# Mutating a minibinder against a colicin D immunity domain protein

The target is a colicin D immunity protein domain-containing protein from Eubacteriales.

Target sequence: MDELKQLFKELFILLEQNGDSSYSSQMKILERVLKIIDGDGDDLEKFSQVACEYKKLFLPKSGLSEFYVWKDELAERKKINDTLETIKKRLWEIFG

Starting binder: SEEEEEEEKAEQKEIIEIVKKLISKRKSEGVPSVEFLSAVFRKIIEVAWLGATPEEIEEDVNKIYEKVKEKENQ

Computed backbone of the complex, before any changes:
Amino acid sequence: MDELKQLFKELFILLEQNGDSSYSSQMKILERVLKIIDGDGDDLEKFSQVACEYKKLFLPKSGLSEFYVWKDELAERKKINDTLETIKKRLWEIFG
Amino acid sequence: SEEEEEEEKAEQKEIIEIVKKLISKRKSEGVPSVEFLSAVFRKIIEVAWLGATPEEIEEDVNKIYEKVKEKENQ
């Protein structure tokens, strides 16, 4: 569960710092995910609930599946989006 | 039939409770990995344990655990 907390926390920070109001639903989902991970409960139940929320975050053609951070500076743009892709790849390996 | 679907749902709920207890026992021996939880969760979604005895489920969960542990040590 610690790896999941780190992945979703980093994703939340990236979206908070770089997203706009169109991602408010995804921000709420991420808050709910982090509360599930930190809450009381069975690990299998937590995993199941987080898997369900993950599917909502990464629906085809919507949500975070199409999220990309634009920055004028190429180095900054590459750094942020490479981090984002690393998170997305690991989440897909876990839930995909 | 509707009656068969209700029996399968009830059996699946019993399977989930057995699996939760097996995972809880392993928590005292170590924290279950994300890979282990993912593999077990997939078995539940696939309804792989319908018709299995509790002993068969435990044996399969133990095999999943050992397979995951082997991968993590590579």

All structures and binding outcomes here are computed predictions, not laboratory measurements.

## Round 1: V34R

With V34R, in the binder's second helix, predicted affinity decreases sharply. Val34 rests against the target's Leu4 and Ile94, whereas the arginine variant cannot be placed on the target reliably. A long, charged side chain probably suits this nonpolar patch poorly. The starting design remains the running best.

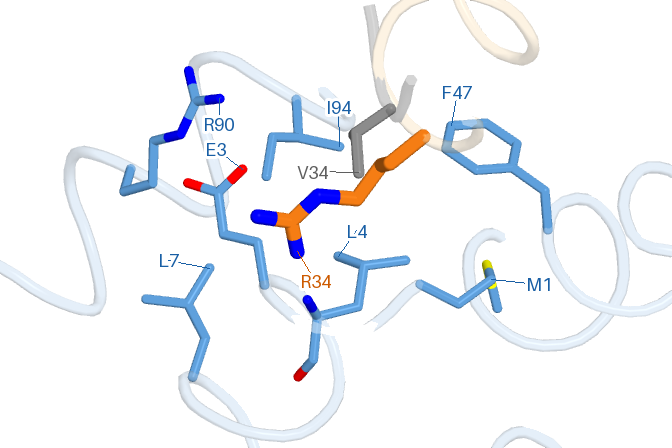
V34R overlaid on the earlier pose, with the old side chain gray, the new one orange, and target residues including Leu4, Phe47 and Ile94 blue. Dashes in these pictures mark polar contacts in a single prediction; the description keeps to bonds found in a majority of the models.

## Round 2: I23T

The first-helix mutation I23T is predicted to be very harmful and is dropped. Ile23 lies against the target's Leu44, and with threonine the model finds no trustworthy arrangement of the complex. Threonine is smaller and more polar, so it plausibly makes a poor cover for that leucine.

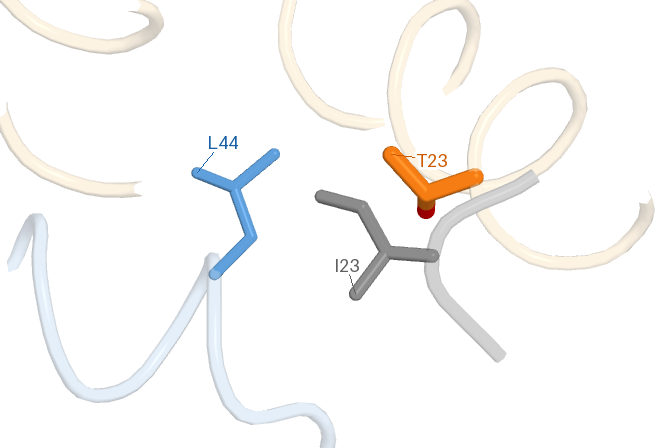
I23T beside the target's Leu44.

## Round 3: K13Q and F41H

When K13Q and F41H are made together, the modelled interaction gets much stronger. Position 13, in the binder's first helix, has no consistent target contact as either lysine or glutamine at this stage. In the second helix, His41 keeps the contacts of Phe41 with the target's Phe47, Ser48 and Ala51, and adds a hydrogen bond to Ser48. The binder's Val40 also comes to rest on target Leu44.

A ring that can both pack and hydrogen-bond seems well matched to this partly polar spot, but neither mutation is tested alone, so the credit belongs to the pair. Both enter the running best.

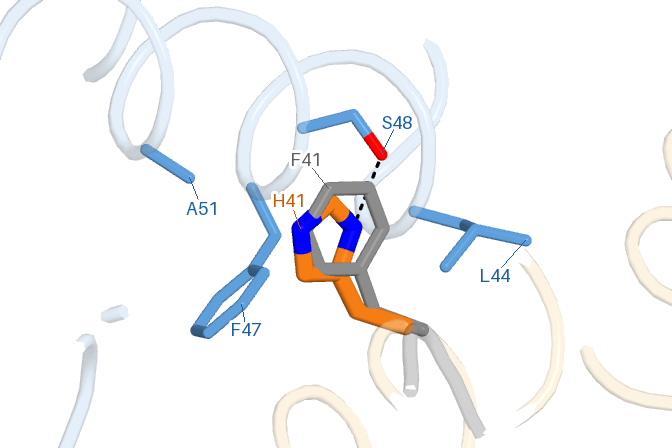
F41H with the target's Leu44, Phe47, Ser48 and Ala51.

## Round 4: K20F and K27L

Combining K20F and K27L in the first helix gives a design far inferior by the score. Lys20 packs against the target's Asp42 and Glu45 and forms a salt bridge with the latter, while Lys27 just grazes target Asp43. The variant has no dependable docked structure. Removing positive charges beside an acidic patch is a likely cause, though the two effects cannot be separated. Both lysines stay.

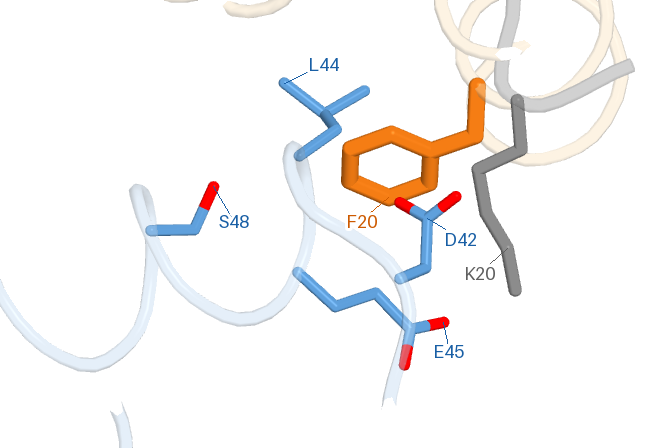
K20F superimposed on the earlier pose, near the target's Asp42, Leu44, Glu45 and Ser48.

## Round 5: I23L

I23L is expected to hurt and is not kept. Leucine only brushes the target's Leu44, where isoleucine packs against it. The binder's His41 also loses its hydrogen bond to target Ser48, although binder Arg42 gains one to the backbone of target Glu93. Since the two side chains are alike in size and hydrophobicity, shape appears to matter here too.

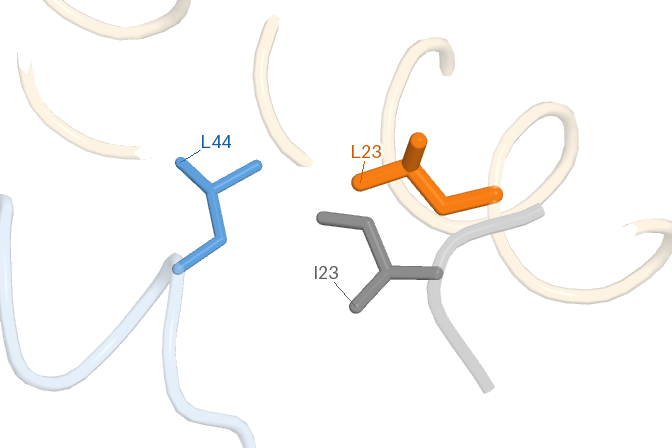
I23L next to the target's Leu44.

## Round 6: K20E

Predicted affinity decreases with the charge reversal K20E. The salt bridge to target Glu45 disappears, and the new carboxylate sits close to the negative charge of target Asp42. Glu20 does hydrogen-bond to the backbone of the target's Leu44 and Glu45, and binder Glu17 no longer lies near Glu45, but these changes apparently do not repay the electrostatic cost. Lys20 is retained.

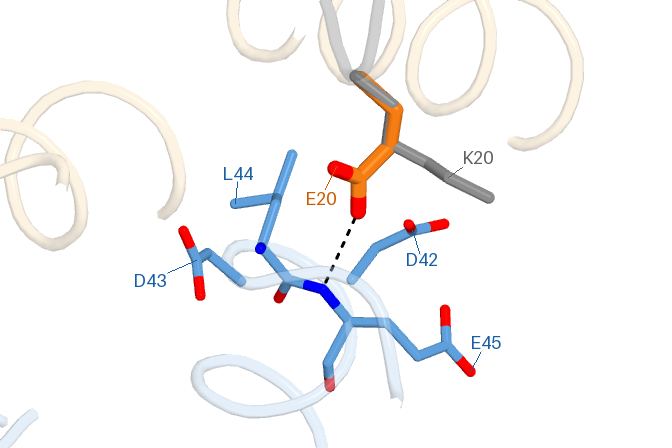
K20E with the target's Asp42, Asp43, Leu44 and Glu45.

## Round 7: P32L and V68F

The pair P32L and V68F is predicted to be harmful. Pro32, in a binder loop, leans on the target's Asp43, which leucine scarcely reaches. Position 68, in the third helix, has no persistent target contact before or after. The cost could come from a looser loop or from extra bulk in the binder's own fold. Neither mutation is carried forward.

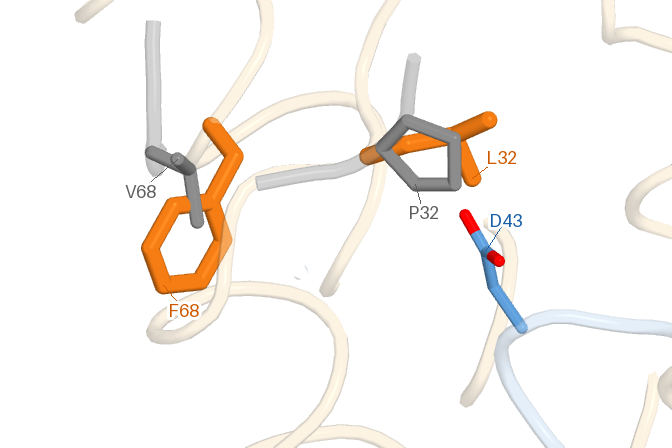
P32L and V68F, shown with the target's Asp43.

## Round 8: K20S and L37V

With K20S and L37V, the modelled interaction gets much weaker. In the running best, Lys20 pairs with target Glu45, and Leu37, in the second helix, covers the target's Asp43, Leu44 and Phe47. The variant's placement is too uncertain to read contacts from. Losing the charge, shortening the hydrophobic side chain, or both could be responsible, and the pair is discarded.

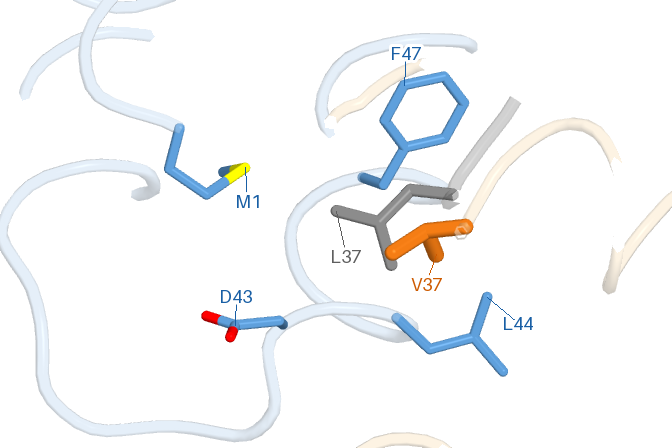
L37V overlaid on the earlier pose, with the target's Met1, Asp43, Leu44 and Phe47.

## Round 9: V40L

The second-helix variant V40L is inferior by the score, so valine stays. Both side chains contact the target's Leu44. Elsewhere, binder Lys9 comes near the like charge of target Lys56, and binder Arg42 gains a hydrogen bond to the backbone of target Glu93. The larger residue may nudge the binder's seating, but the contacts give no clear explanation.

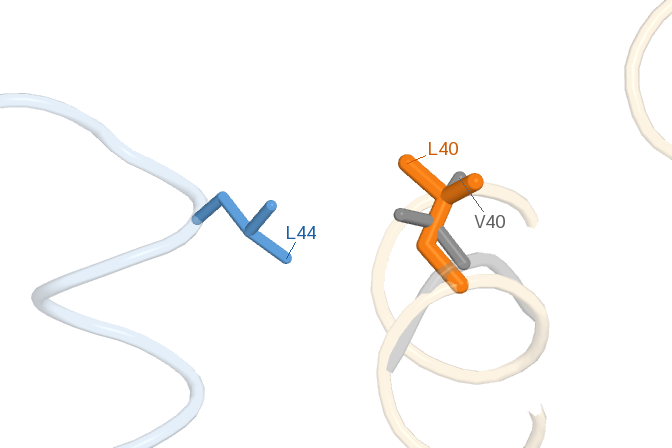
V40L beside the target's Leu44.

## Round 10: L37F

Predicted affinity increases with L37F, which joins the running best. Phenylalanine meets the same target residues as leucine, namely Asp43, Leu44 and Phe47, and its broad ring probably covers them more fully. The binder's Lys20 now also packs against target Leu44, and its Ser38 against target Ile94.

Meanwhile, binder Val40 leaves target Leu44, and binder His41 loses its hydrogen bond to target Ser48. A design can evidently give up that bond and still improve in the model.

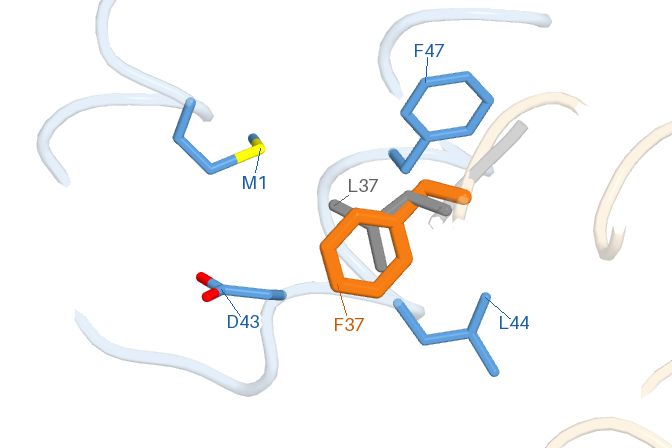
L37F among the target's Met1, Asp43, Leu44 and Phe47.

## Round 11: E35D

E35D, in the second helix, is predicted to be helpful and is carried forward. Glu35 forms a salt bridge with the target's Arg90 but also lies near the target's Glu3. Aspartate, shorter by one methylene group, keeps the bridge without that close approach. The likely benefit is the same attraction with less repulsion.

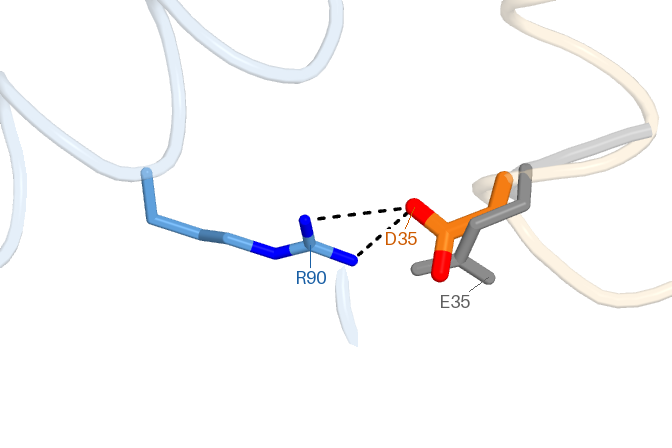
E35D with the target's Arg90.

## Round 12: V19A

The first-helix mutation V19A is expected to hurt badly and is rejected. Valine sits against the target's Leu44, which alanine hardly touches. The binder's Ile16 also loses target Leu44 and Glu45, and its Gln13 loses a hydrogen bond that it makes by now to Glu45.

New contacts appear, including a salt bridge from binder Lys27 to target Asp43, but they do not compensate. Val19 seems to help seat this whole stretch of helix.

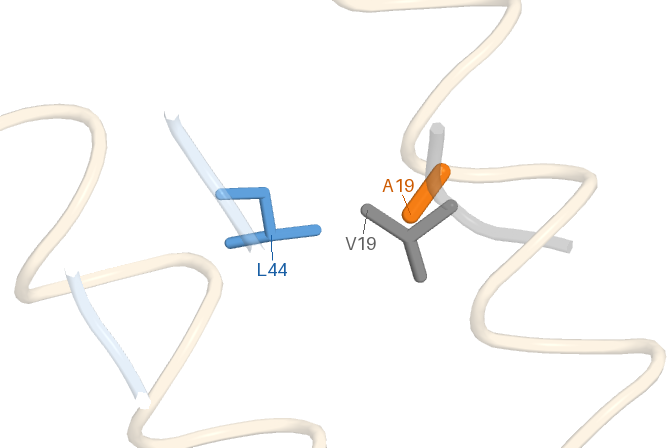
V19A next to the target's Leu44.

## Round 13: I16M

I16M, also in the first helix, is predicted to be harmless but brings no clear gain. Methionine keeps isoleucine's contacts with the target's Leu44 and Glu45 and extends to Ser48. Hydrogen bonds form from binder His41 to target Ser48 and from binder Arg42 to the backbone of target Ile94, while binder Ile23 comes off target Leu44. These changes may roughly cancel, and the running best keeps Ile16.

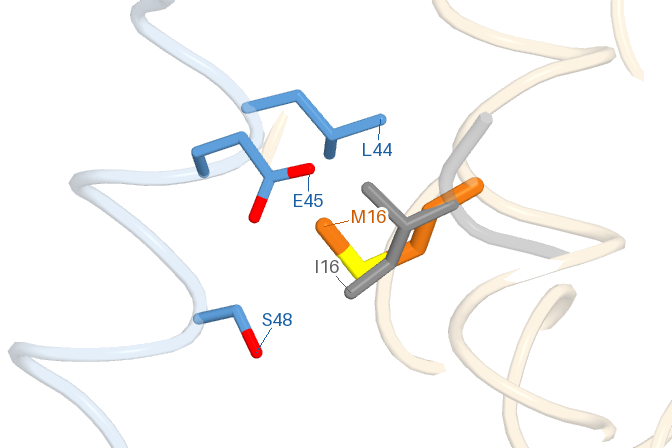
I16M with the target's Leu44, Glu45 and Ser48.

## Round 14: E17K

Predicted affinity is about unchanged by E17K in the first helix. Glu17 lies near the like-charged target Glu45. Lysine removes that pairing but finds no lasting partner of its own. The binder's Val34 and Ser38 gain contact with target Phe47, while its Gln13 loses the bond to Glu45. At target Leu44, binder Val40 takes over from Ile16 and Lys20. Any relief from repulsion appears small or offset, and Glu17 stays.

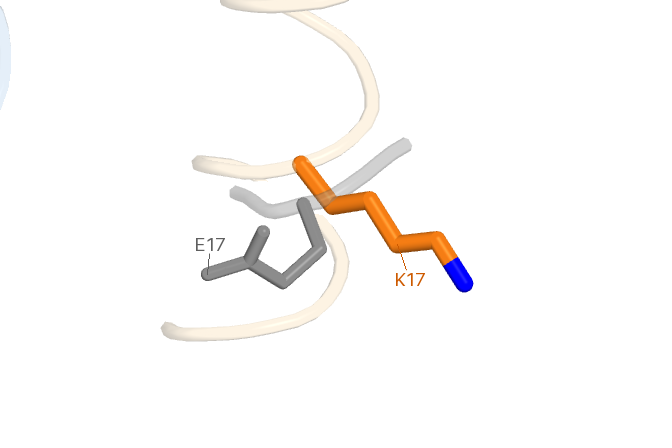
E17K with the old binder overlaid on the new pose and no target residue near enough to draw.

## Round 15: F37L

The reversion F37L makes the modelled interaction weaker. Leucine still meets the target's Asp43, Leu44 and Phe47, and binder Val40 regains Leu44. This agrees with round 10, now with Asp35 in the binder: how fully a side chain covers a surface seems to matter more than which neighbours it touches. Phe37 is kept.

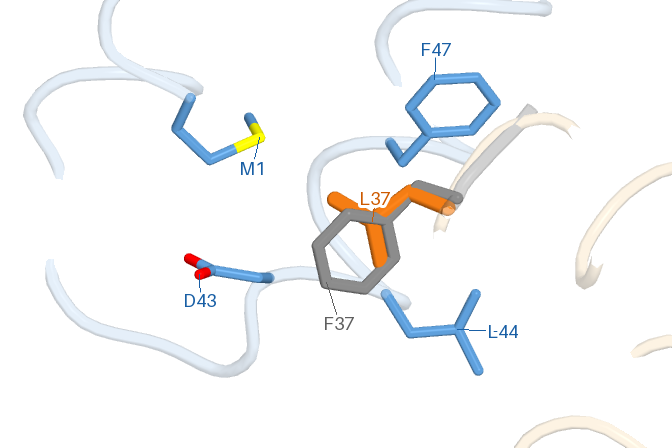
F37L among the target's Met1, Asp43, Leu44 and Phe47.

## Round 16: V34P

V34P is far inferior by the score and is set aside. Val34 now rests on the target's Ile94, while proline touches the target's Glu3 and Leu4 as well, so lost contacts do not explain the result. Proline restricts the backbone and lacks an amide hydrogen, which might alter the start of the second helix.

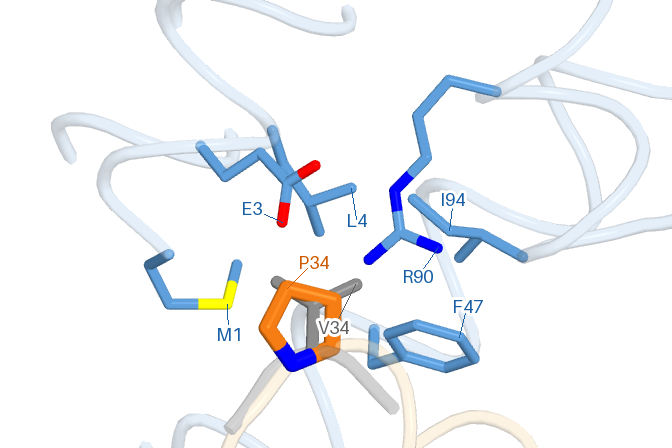
V34P with target residues including Glu3, Leu4, Phe47 and Ile94.

## Round 17: K20E

Applied to the running best that now carries Phe37 and Asp35, K20E is again predicted to be harmful. As in round 6, glutamate trades the salt bridge with target Glu45 for backbone hydrogen bonds and lies near target Asp42. The binder's Ile16 also loses Glu45, and its Ile23 loses target Leu44. The repeat supports a preference for positive charge here, and Lys20 remains.

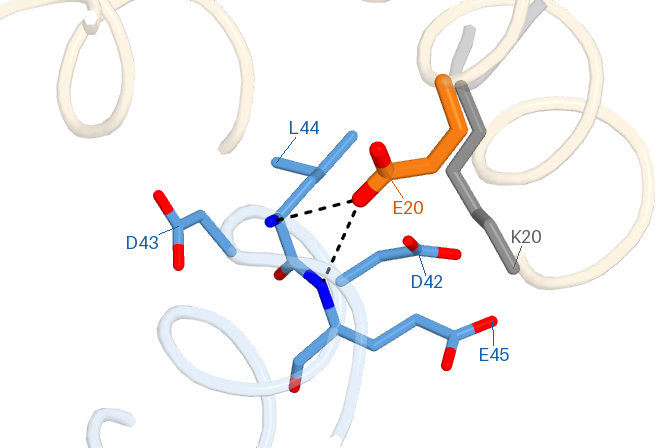
K20E beside the target's Asp42, Asp43, Leu44 and Glu45.

## Round 18: H41L

With H41L, predicted affinity decreases greatly, so histidine stays. Leucine keeps the target's Phe47 and Ser48 but misses Ala51. The binder's Gln13 and Ile16 lose their contacts with target Glu45, and binder Ile44 separates from target Leu44. His41 has no hydrogen bond to target Ser48 in the running best, so the loss more plausibly reflects the ring's shape and reach.

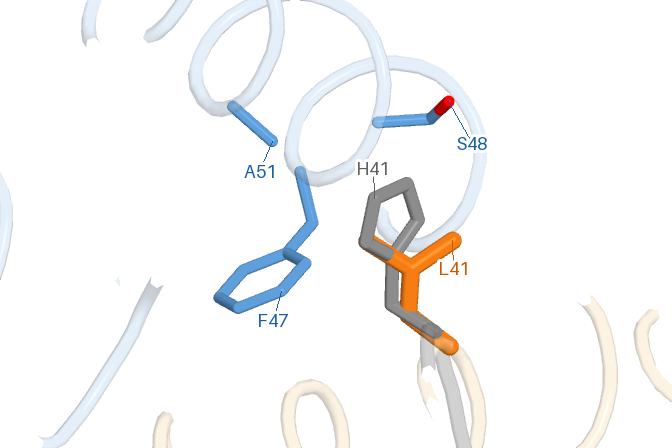
H41L with the target's Phe47, Ser48 and Ala51.

## The resulting design

The overall best design carries K13Q, E35D, L37F and F41H. It is far superior to the start by the score, and its interface is predicted with confidence.

Final binder: SEEEEEEEKAEQQEIIEIVKKLISKRKSEGVPSVDFFSAVHRKIIEVAWLGATPEEIEEDVNKIYEKVKEKENQ

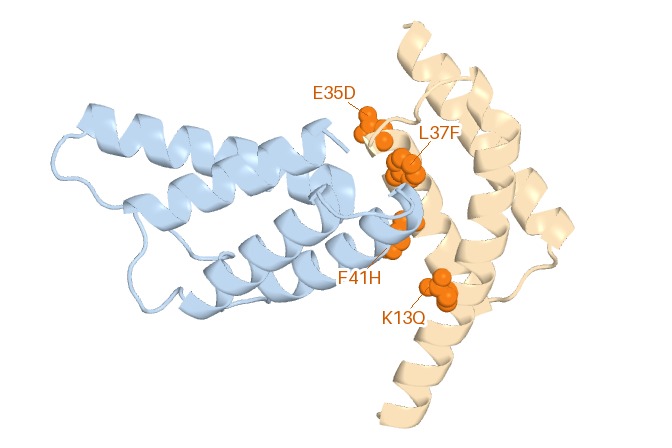
The whole final complex, with the target pale blue, the binder pale orange and the side chains that differ from the start as orange spheres.

## What this target wants from a binder

The predictions favor a close hydrophobic fit around the target's Leu44, supplied by the binder's Ile16, Val19, Ile23, Phe37 and Ile44. In the binder, position 16 tolerates methionine, but 19 prefers valine to alanine, and 23 prefers isoleucine to leucine or threonine. Rings are favored facing target Phe47, with phenylalanine at binder position 37 and histidine at 41 each outperforming leucine. Against target Ile94, the binder's compact Val34 is the best option tried.

Among polar contacts, the predictions favor binder Lys20 beside the target's Asp42 and Glu45, and the short binder Asp35 opposite target Arg90. The final model also has hydrogen bonds from binder Gln13 to target Glu45, and from the binder's Ser38 and Arg42 to the target's C-terminal backbone, though their separate worth is untested.

The predictions argue against an acid at binder position 20, arginine or proline at 34, leucine at 40, and smaller side chains at 19, 23 or 37. Added contacts alone are a poor guide, since several variants gain them while predicted affinity holds steady or falls.